# A Nanobody Against an NTF2-Family Protein: A Study in Molecular Recognition

The target is a nuclear transport factor 2 (NTF2) family protein from Pseudomonadota; the sequence shown may be one domain of it. The binder is a nanobody, a single antibody domain that recognizes its partner through three loops, CDR1 to CDR3. Structures and outcomes alike are computed here, not measured in the laboratory. Residues are numbered sequentially along each chain as shown, not by an antibody scheme.

Target: MPINVLAVAEQFSAAITSLDADAVAQLYTDDLVVQSNASNDTQTKDQNIAMLRVIFGIESEHGYHDIERIPTPDGFVQIHTFKPVFTDGSSGGEARVCMVAQVRDGKICRLREFLDGAQVGVFWSRVAEASKSA

Starting design: QVQLQESGGGLVQPGGSLRLSCAASGSKSFYSPTGWYRQTPGNQRELVATIANDGSIKYADSLKGRFTISRENAENTVYLQMNSLKPEDTAIYYCKYEVLRFSGVIYDYWGQGTQVTVSS

Modelled complex:
């Protein structure tokens, strides 16, 4: 059957917003690379999943809103508003995000994130604090 | 490459005030500077103040009430307001920048330091 890249996008967003790192891991290839315009580093699959476990441990909501999707020949582009809420009820900020994904064999093998990093400073500060406690 | 720019140091009379600032630049990290430390000759760097993401603040016990730390997340800057300065506050003041890299590793960066001298 042909691969439906928009179904992969839906499954990914559902796993993320369910705060389910194991479900997200099932949607990644073993050689996944994640990049963000707000960082000089990349993430491997294991690094991404480890970070998601920390993130999901402090969130009550990951908060993808106003989702737009565009299929590409080898994946998809997803644009959404990111509005995380922490377990104490406080806001983690709000940013408009563009994700460019490449899909291979029904799984995401490359994910590039584009956003205004200044809008997510509170979020990443809380993640860093949680990482030190883990 | 992360660059930390401390400013606001200098010479001041006892009882005076200074406001230190530390801004991070060149960083592709979502973090802001997290604290201030100071060092006198022959001694290790000692904590002055830290500020956590949730706004919780820790001061060295002897400095509480005279020094106030604050942070501007949108400007990636931390400030130290120092009031009622005493000669024993003379030191090099360093800001510390903790960054959670995308790899998941936390790195510490230190500024070059700014001299604060309290003397008549």
């Amino acid at each position: 059957m042909p691969i439906n890249v928009l179904a992969v996008a839906e499954q990914f967003s559902a796993a993320i917003t369910s705060l389910d790192a194991d479900a997200v891991a099932q949607l990644y290839t073993d050689d996944l690379v994640v990049q963000s315009n707000a960082s000089n580093d990349t993430q491997t699959k294991d690094q991404n999943i480890a970070m998601l476990r920390v993130i999901f441990g402090i969130e009550s909501e990951h908060g993808y809103h106003d989702i737009e999707r565009i299929p590409t020949p080898d994946g998809f582009v997803q644009i959404h508003t990111f509005k995380p809420v922490f377990t104490d009820g406080s806001s983690g900020g709000e940013a408009r995000v563009c994700m460019v994904a490449q899909v291979r064999d029904g799984k995401i093998c490359r994910l590039r994130e584009f956003l205004d990093g200044a809008q997510v400073g509170v979020f990443w500060s809380r993640v860093a604090e949680a990482s030190k406690s883990a | 490459q992360v660059q930390l720019q401390e400013s606001g140091g200098g010479l001041v009379q006892p009882g005076g005030s200074l406001r230190l600032s530390c801004a991070a630049s060149g960083s592709k990290s979502f973090y802001s500077p997290t604290g201030w430390y100071r060092q006198t000759p022959g001694n290790q760097r000692e904590l002055v103040a830290t500020i956590a993401n949730d706004g919780s603040i820790k001061y060295a016990d002897s400095l509480k009430g005279r020094f106030t730390i604050s942070r501007e997340n949108a400007e990636n800057t931390v400030y130290l307001q120092m009031n009622s300065l005493k000669p024993e506050d003379t030191a090099i003041y360093y800001c510390k920048y903790e960054v959670l890299r995308f790899s998941g590793v936390i790195y510490d960066y230190w500024g070059q330091g700014t001299q604060v001298t309290v003397s008549s």

In the starting model, the nanobody faces two neighboring surfaces of the target. One is a polar loop, Asn37 to Gln43, with the strand residues Val34 to Ser36 beside it. The other is a helix presenting Trp124, Ser125, Ala128 and Lys132.

CDR3 spans both. The binder's Phe102 lies against the strand and loop, and its backbone hydrogen-bonds to the target's Asp41 and Gln43. Arg101 forms a salt bridge with Asp41, and Glu98 forms another with Lys132. Leu100 sits among the target's Met51, Trp124, Val127 and Ala128, while Ile106 rests on Lys132. From CDR1, Lys28 touches Ser39 and Asn40, Phe30 reaches Ala38 and Trp124, and Tyr31 meets Ser125 and Ala128. Asn53 of CDR2 contacts Ser125 and Arg126.

## 1. Lys28→Glu

The Lys28→Glu mutation seems to leave predicted affinity intact, and the working design stays unchanged. The binder's Lys28, in CDR1, rests against the target's Ser39 and Asn40. The model offers no dependable placement for Glu28. Both target neighbors are uncharged, which may be why reversing the charge costs little in this pose.

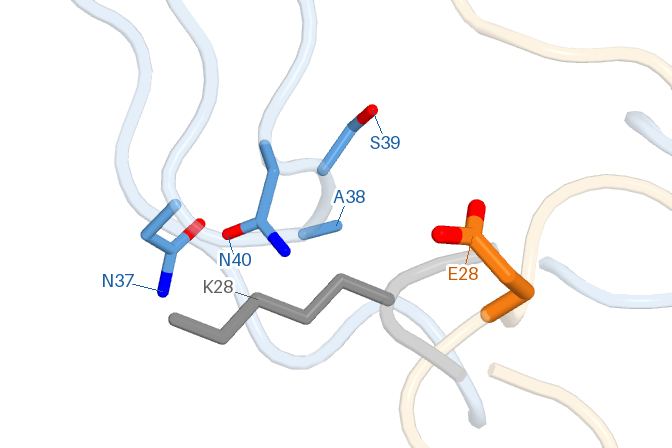
Lys28→Glu beside the target's Asn37, Ala38, Ser39 and Asn40, with the old side chain in gray, the new one in orange and the target's residues in blue. Throughout, dashed lines are the polar contacts of just the one model drawn; the text follows the consensus of the predictions, so the two can differ.

## 2. Lys28→Ser/Tyr31→Arg/Phe102→Asn

The Lys28→Ser/Tyr31→Arg/Phe102→Asn mutant is thought to leave this binder less able to bind the target, so the working design is kept. Tyr31 had covered the target's Ser125 and Ala128, and Phe102 a broad patch from Val34 to Gln43. None of the three new side chains can be placed with confidence. Asparagine is smaller and more polar than phenylalanine, so lost packing is a plausible cause, but the three effects cannot be separated.

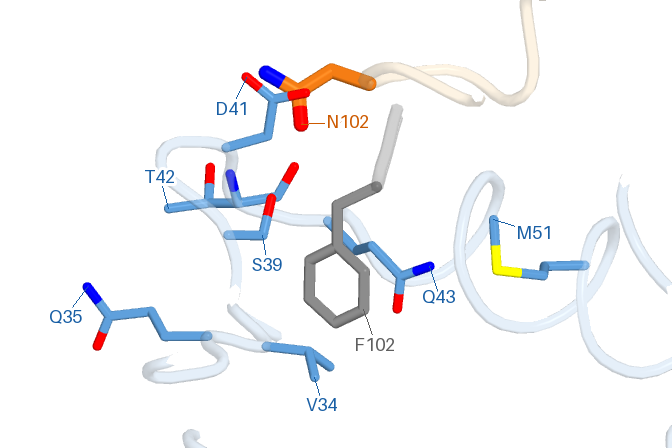
Phe102→Asn, laid onto the earlier design's pose, near the target's Val34, Gln35, Ser39, Asp41, Thr42, Gln43 and Met51.

## 3. Leu100→Gly/Gly104→Ala

The Leu100→Gly/Gly104→Ala mutant is built from the working design. Toward the target, it is predicted to be the weaker binder, and it is set aside. In CDR3, Leu100 fills a hydrophobic site formed by the target's Met51, Trp124, Val127 and Ala128, whereas Gly104 only grazes Met51. Neither replacement has a reliable modelled position. Glycine has no side chain with which to replace leucine's contacts, a likely reason for the loss, though the change at 104 may contribute.

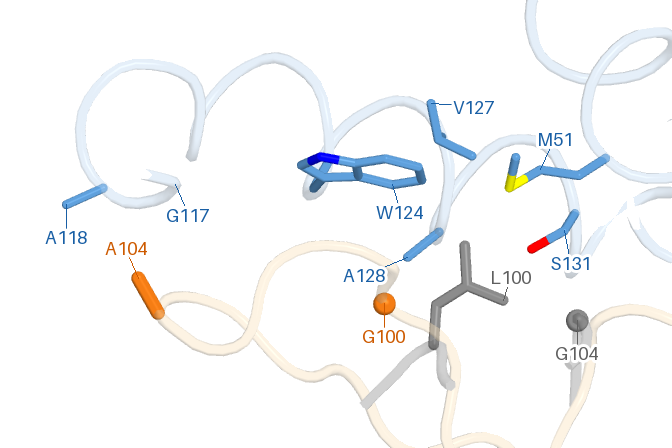
Leu100→Gly and Gly104→Ala near the target's Met51, Gly117, Ala118, Trp124, Val127, Ala128 and Ser131.

## 4. Asn53→Lys

Entry note: the Asn53→Lys mutant of this binder is predicted to bind the target less tightly than the working design, which therefore stands. Asn53, in CDR2, touches the target's Ser125 and Arg126. The modelled position of Lys53 is uncertain, but the mutation brings a positive charge to a site beside the positively charged Arg126. Repulsion between like charges probably contributes, and no other mutation clouds the comparison.

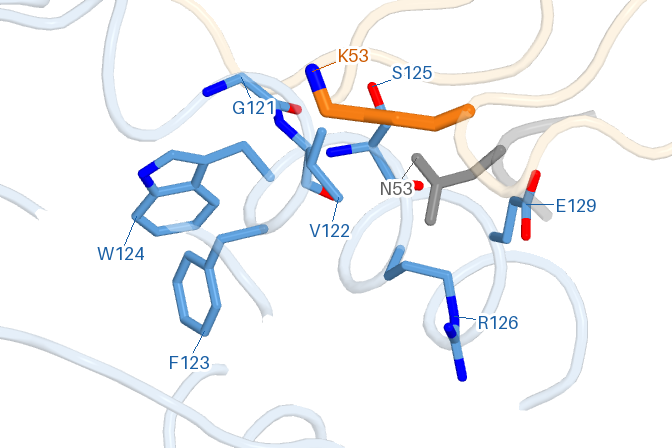
Asn53→Lys, laid onto the earlier design's pose, near the target's Gly121, Val122, Phe123, Trp124, Ser125, Arg126 and Glu129.

## 5. Ser29→Asp/Arg101→Lys/Gly104→Ser

Ser29→Asp/Arg101→Lys/Gly104→Ser: binding is expected to deteriorate versus the working design, which goes forward unaltered. The binder's Arg101 pairs with the target's Asp41; Ser29 and Gly104 make only marginal contacts, with Ala38 and Met51. All three replacements lack a trustworthy placement. Lysine keeps arginine's positive charge, so loss of charge at 101 cannot be the explanation. The contacts do not show which mutation does the harm.

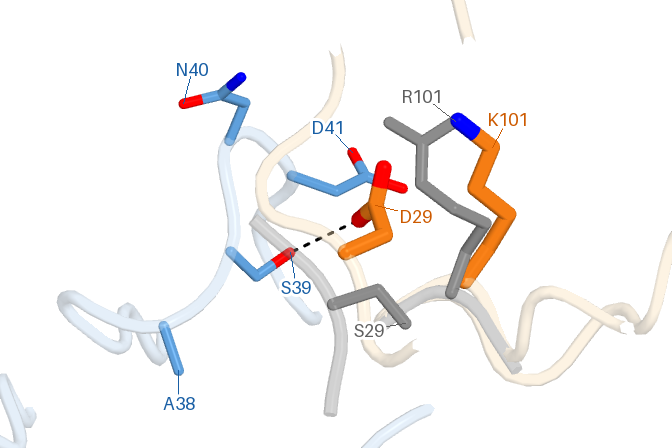
Ser29→Asp and Arg101→Lys near the target's Ala38, Ser39, Asn40 and Asp41.

## 6. Asp54→Asn/Ser103→Asp

The Asp54→Asn/Ser103→Asp double mutation seems to leave predicted affinity intact, and it is not carried forward. Position 54, in CDR2, has no steady contact with the target before or after. In CDR3, Ser103 lightly touches the target's Asp41, Thr42 and Gln47; Asp103 keeps only the touch on Gln47. Meanwhile, the binder's Ile106 gains a contact with Ala128. Both mutated sites are marginal in this pose, which may explain the small effect.

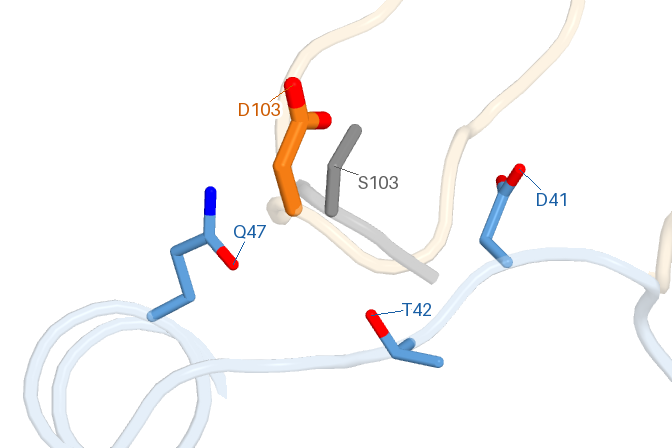
Ser103→Asp near the target's Asp41, Thr42 and Gln47.

## 7. Phe30→Met/Arg101→His/Phe102→Ser

The Phe30→Met/Arg101→His/Phe102→Ser mutant is thought to leave this binder less able to bind the target, and the working design remains in place. Three contact residues change together: Phe30, against the target's Ala38, Gly117, Val120 and Trp124; Arg101, paired with Asp41; and Phe102, spread over the strand and loop. Their replacements cannot be positioned confidently. Histidine is usually only partly charged near neutral pH, so a weaker attraction to Asp41 is one possible cause among three.

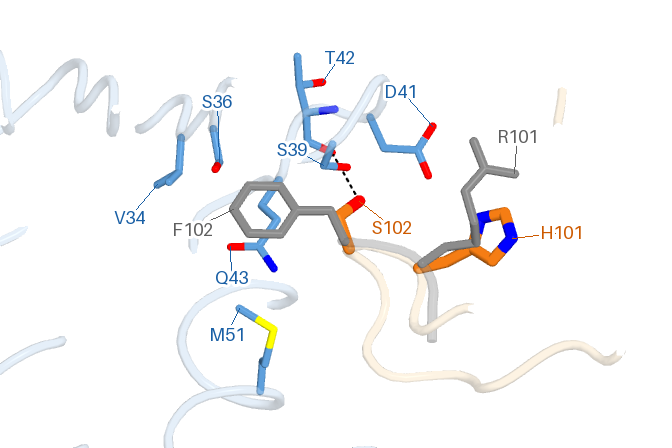
Phe102→Ser and Arg101→His near the target's Val34, Ser36, Ser39, Asp41, Thr42, Gln43 and Met51.

## 8. Phe102→Ser

The Phe102→Ser mutant is built from the working design. Toward the target, it is predicted to be the stronger binder, and it becomes the new working design. Ser102 gives up phenylalanine's wide packing but keeps the backbone hydrogen bonds to the target's Asp41 and Gln43, and its side chain hydrogen-bonds to the backbone of Thr42.

The pose also shifts. The binder's Lys28 now reaches Ala38 and the backbone of Asn37, and Phe30 meets Ser36, while Leu100 loses Ala128. The new polar contacts may compensate for the lost packing.

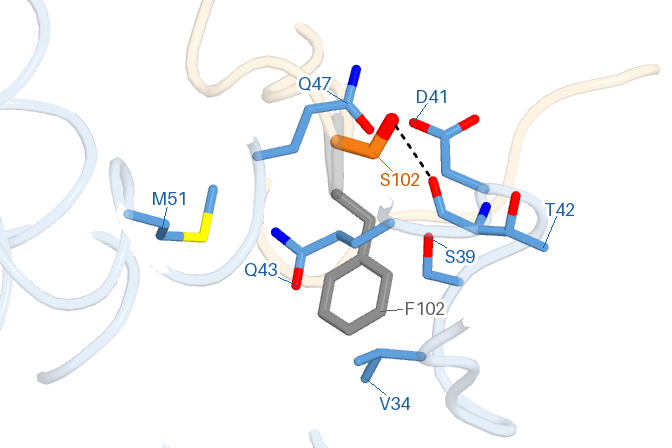
Phe102→Ser near the target's Val34, Ser39, Asp41, Thr42, Gln43, Gln47 and Met51.

## 9. Phe30→Ala/Ser102→Phe

Entry note: the Phe30→Ala/Ser102→Phe mutant of this binder is predicted to bind the target far less tightly than the working design, so Phe30 and Ser102 are retained. Phe30 had contacted the target's Ser36, Ala38, Ser39, Leu115 and Trp124. Neither Ala30 nor the restored Phe102 has a dependable modelled position. Alanine is probably too small to replace phenylalanine's contacts, but the change at 102 also matters to the comparison, and its share is unknown.

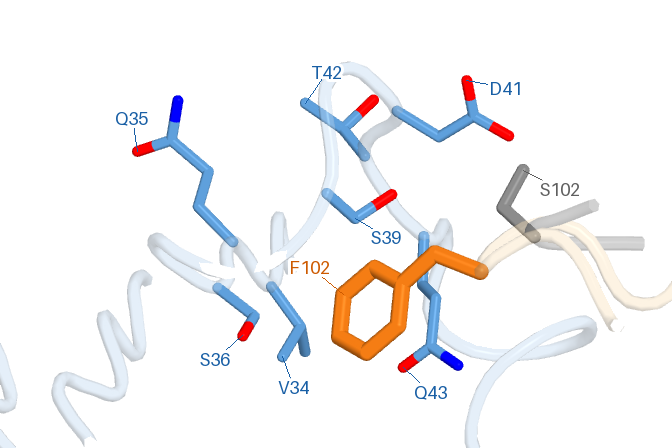
Ser102→Phe near the target's Val34, Gln35, Ser36, Ser39, Asp41, Thr42 and Gln43.

## 10. Tyr31→Met/Ser102→Tyr

Tyr31→Met/Ser102→Tyr: binding is expected to deteriorate sharply versus the working design, which is kept. The binder's Tyr31 packs against the target's Trp124, Ser125 and Ala128, while Ser102 hydrogen-bonds within the polar loop. The model places neither replacement reliably. Methionine lacks tyrosine's aromatic ring and hydroxyl, and tyrosine is much bulkier than serine; either change could hurt, and the pair does not reveal which dominates.

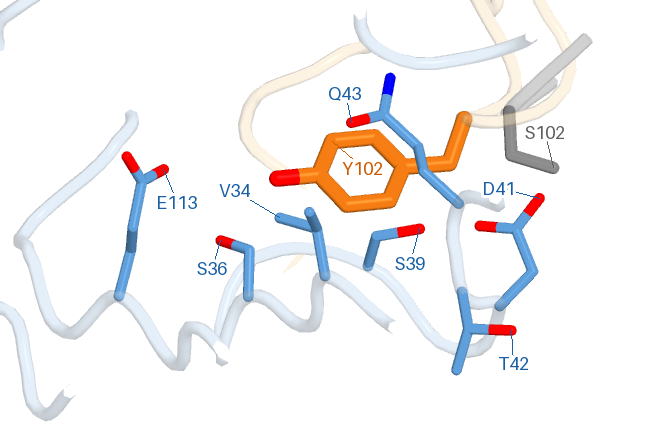
Ser102→Tyr near the target's Val34, Ser36, Ser39, Asp41, Thr42, Gln43 and Glu113.

## 11. Ser102→Gly/Tyr107→Glu

The Ser102→Gly/Tyr107→Glu double mutation seems to enhance predicted affinity by a large margin, and both changes enter the working design. Gly102 preserves the backbone hydrogen bonds to the target's Asp41 and Gln43, but the serine side chain's bond to the Thr42 backbone disappears. Position 107, also in CDR3, has no steady target contact with either residue. The contacts therefore do not explain so large a gain, and credit cannot be divided between the two.

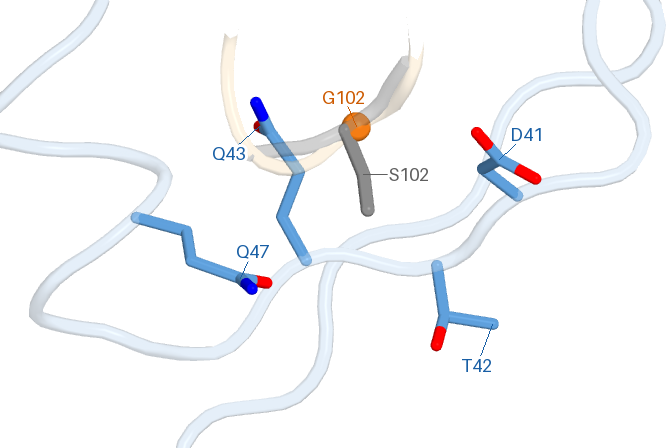
Ser102→Gly near the target's Asp41, Thr42, Gln43 and Gln47.

## 12. Asp54→Tyr/Leu100→Tyr/Gly102→Asn

The Asp54→Tyr/Leu100→Tyr/Gly102→Asn mutant is thought to leave this binder far less able to bind the target, and none of its changes is adopted. In the working design, Asp54 touches the target's Gly121, Leu100 packs against Trp124, and Gly102 supplies its backbone bonds to the loop. All three new side chains are modelled without confidence. Two tyrosines add considerable bulk, which may fit poorly, but the separate contributions remain unresolved.

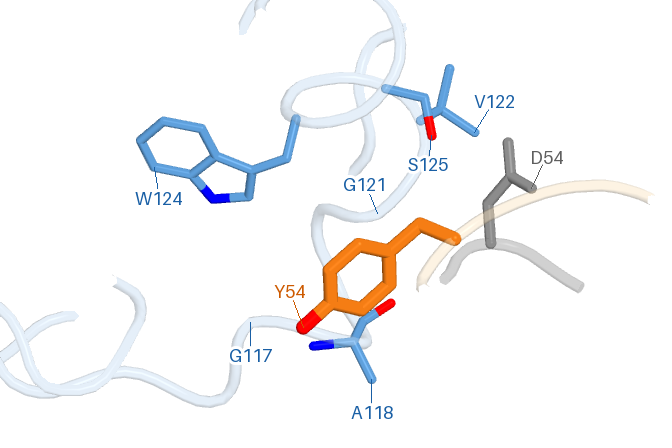
Asp54→Tyr near the target's Gly117, Ala118, Gly121, Val122, Trp124 and Ser125.

## 13. Leu100→Asp

The Leu100→Asp mutant is built from the working design. Toward the target, it is predicted to be much the weaker binder, so Leu100 stays. This single mutation exchanges a hydrophobic side chain packed on the target's Trp124 for a charged one with no dependable placement. A negative charge is a poor substitute for leucine against a large aromatic surface, which likely accounts for the loss.

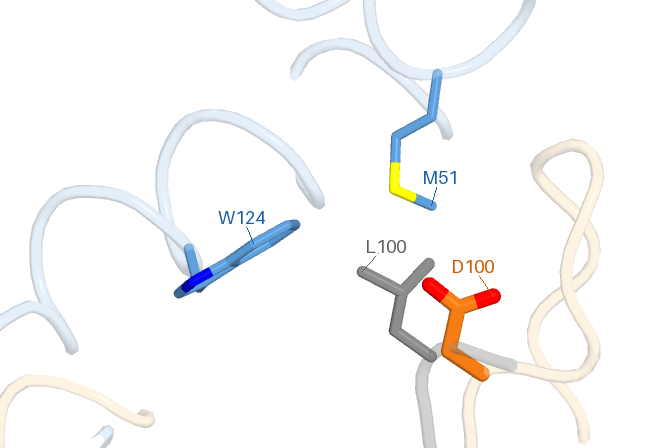
Leu100→Asp, laid onto the earlier design's pose, near the target's Met51 and Trp124.

## 14. Phe30→Met/Pro33→Lys/Gly102→Phe

Entry note: the Phe30→Met/Pro33→Lys/Gly102→Phe mutant of this binder is predicted to bind the target more tightly than the working design, and it takes that role. Met30 keeps contact with the target's Trp124 and gains a backbone-to-backbone hydrogen bond with Ala38. Phe102 again covers Val34 through Gln43 while keeping its backbone bonds to Asp41 and Gln43.

Elsewhere, the binder's Asp54 hydrogen-bonds to Ser125, Leu100 regains Ala128, and Ser103 packs on Gln47. Lys33 lies near the target's Lys132, an unfavorable pairing of like charges. The broader packing may outweigh that cost, but the three mutations are not tested apart.

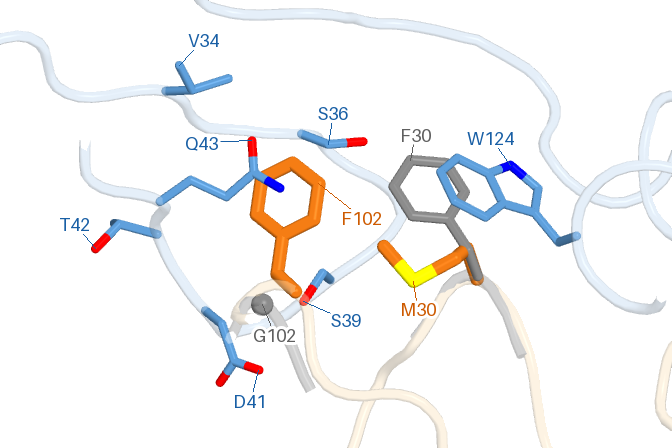
Gly102→Phe and Phe30→Met near the target's Val34, Ser36, Ser39, Asp41, Thr42, Gln43 and Trp124.

## 15. Lys28→Arg/Asp54→Gln/Phe102→Trp

Lys28→Arg/Asp54→Gln/Phe102→Trp: binding is expected to deteriorate versus the working design, which is left as it is. Arg28 keeps lysine's contacts and adds a side-chain hydrogen bond to the backbone of the target's Ser39. Gln54 still meets Gly121 and Ser125. Trp102 retains the backbone bonds to Asp41 and Gln43 and gains Met51 and Trp124, but loses Val34 and Gln35. Tryptophan's extra bulk may suit this site less well, yet the contacts alone do not settle the matter.

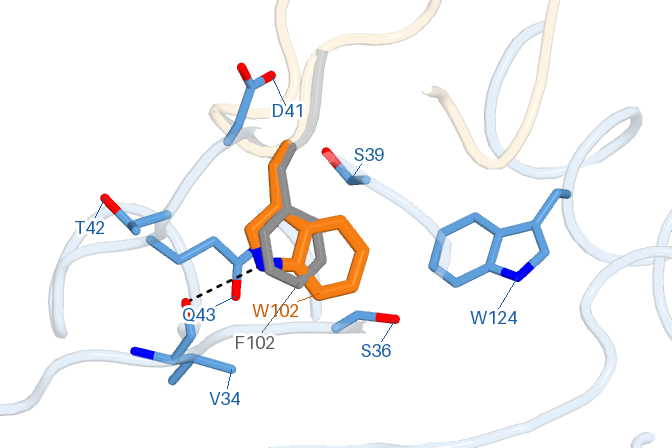
Phe102→Trp near the target's Val34, Ser36, Ser39, Asp41, Thr42, Gln43 and Trp124.

## 16. Lys28→Thr/Asp54→Leu

The Lys28→Thr/Asp54→Leu double mutation seems to diminish predicted affinity severely, and the working design is retained. Lys28 had held the target's Asn37 and Asn40 by hydrogen bonds and packed on Ala38 and Ser39; Thr28 merely skims Ser39 and Asn40. Leu54 adds a contact with Ala118 but gives up the hydrogen bond to Ser125. The binder's Ser29 also loses its backbone bond with Ala38. This loss of polar contacts probably matters, though the two mutations share the blame.

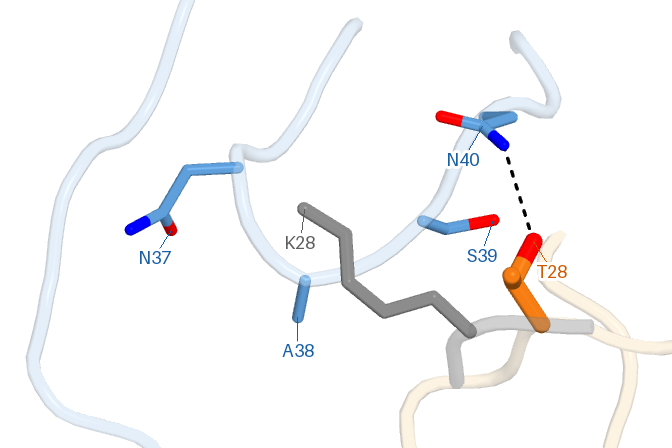
Lys28→Thr near the target's Asn37, Ala38, Ser39 and Asn40.

## The Final Design

The mutant from trial 14 is the overall best, and it is predicted to bind far better than the starting design. It differs from the start by Phe30→Met, Pro33→Lys and Tyr107→Glu; position 102 has returned to phenylalanine.

Final design: QVQLQESGGGLVQPGGSLRLSCAASGSKSMYSKTGWYRQTPGNQRELVATIANDGSIKYADSLKGRFTISRENAENTVYLQMNSLKPEDTAIYYCKYEVLRFSGVIEDYWGQGTQVTVSS

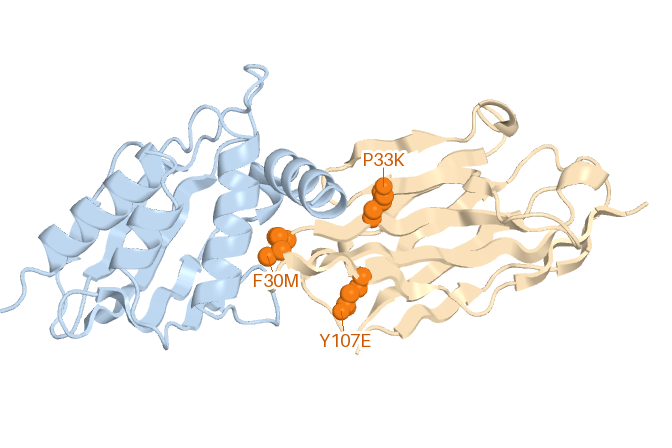
The whole final complex, with the target in pale blue, the binder in pale orange and the side chains that differ from the start as orange spheres.

## What This Target Wants from a Binder

The clearest lesson is at position 100. The predictions favor a hydrophobic leucine against the target's Trp124 and Ala128; aspartate alone is heavily penalized, and glycine and tyrosine appear only in losing combinations.

Position 102 depends on its setting. Serine alone improves the starting design, glycine joins a large gain, and phenylalanine returns in the best design. The backbone bonds to Asp41 and Gln43 persist with all three, and with tryptophan too, so they do not by themselves ensure a good result. Asparagine, tyrosine and tryptophan are disfavored only in company with other mutations.

At 30, methionine serves well in the final combination but not in an earlier one, while alanine accompanies a severe loss. Tyr31 and Arg101 are best kept on present evidence: the first packs along the helix, the second pairs with Asp41, and every mutant altering either is predicted to be weaker, always with other changes present.

Lys28 tolerates glutamate in the starting pose, but in the final pose its long, polar side chain reaches the Asn37 to Asn40 loop, and threonine there accompanies a large loss. Asp54 likewise gains value once it bonds to Ser125. Glu98, paired with Lys132, and Ile106, packed nearby, are never varied, so their importance is inferred from contacts alone.

The predictions advise against adding positive charge at position 53, near the target's Arg126, or negative charge at position 100. Lys33 sits close to Lys132 and is an obvious place to test a neutral or acidic residue. Above all, a mutation should be judged in its current pose, because the same side chain can fare differently once its neighbors change.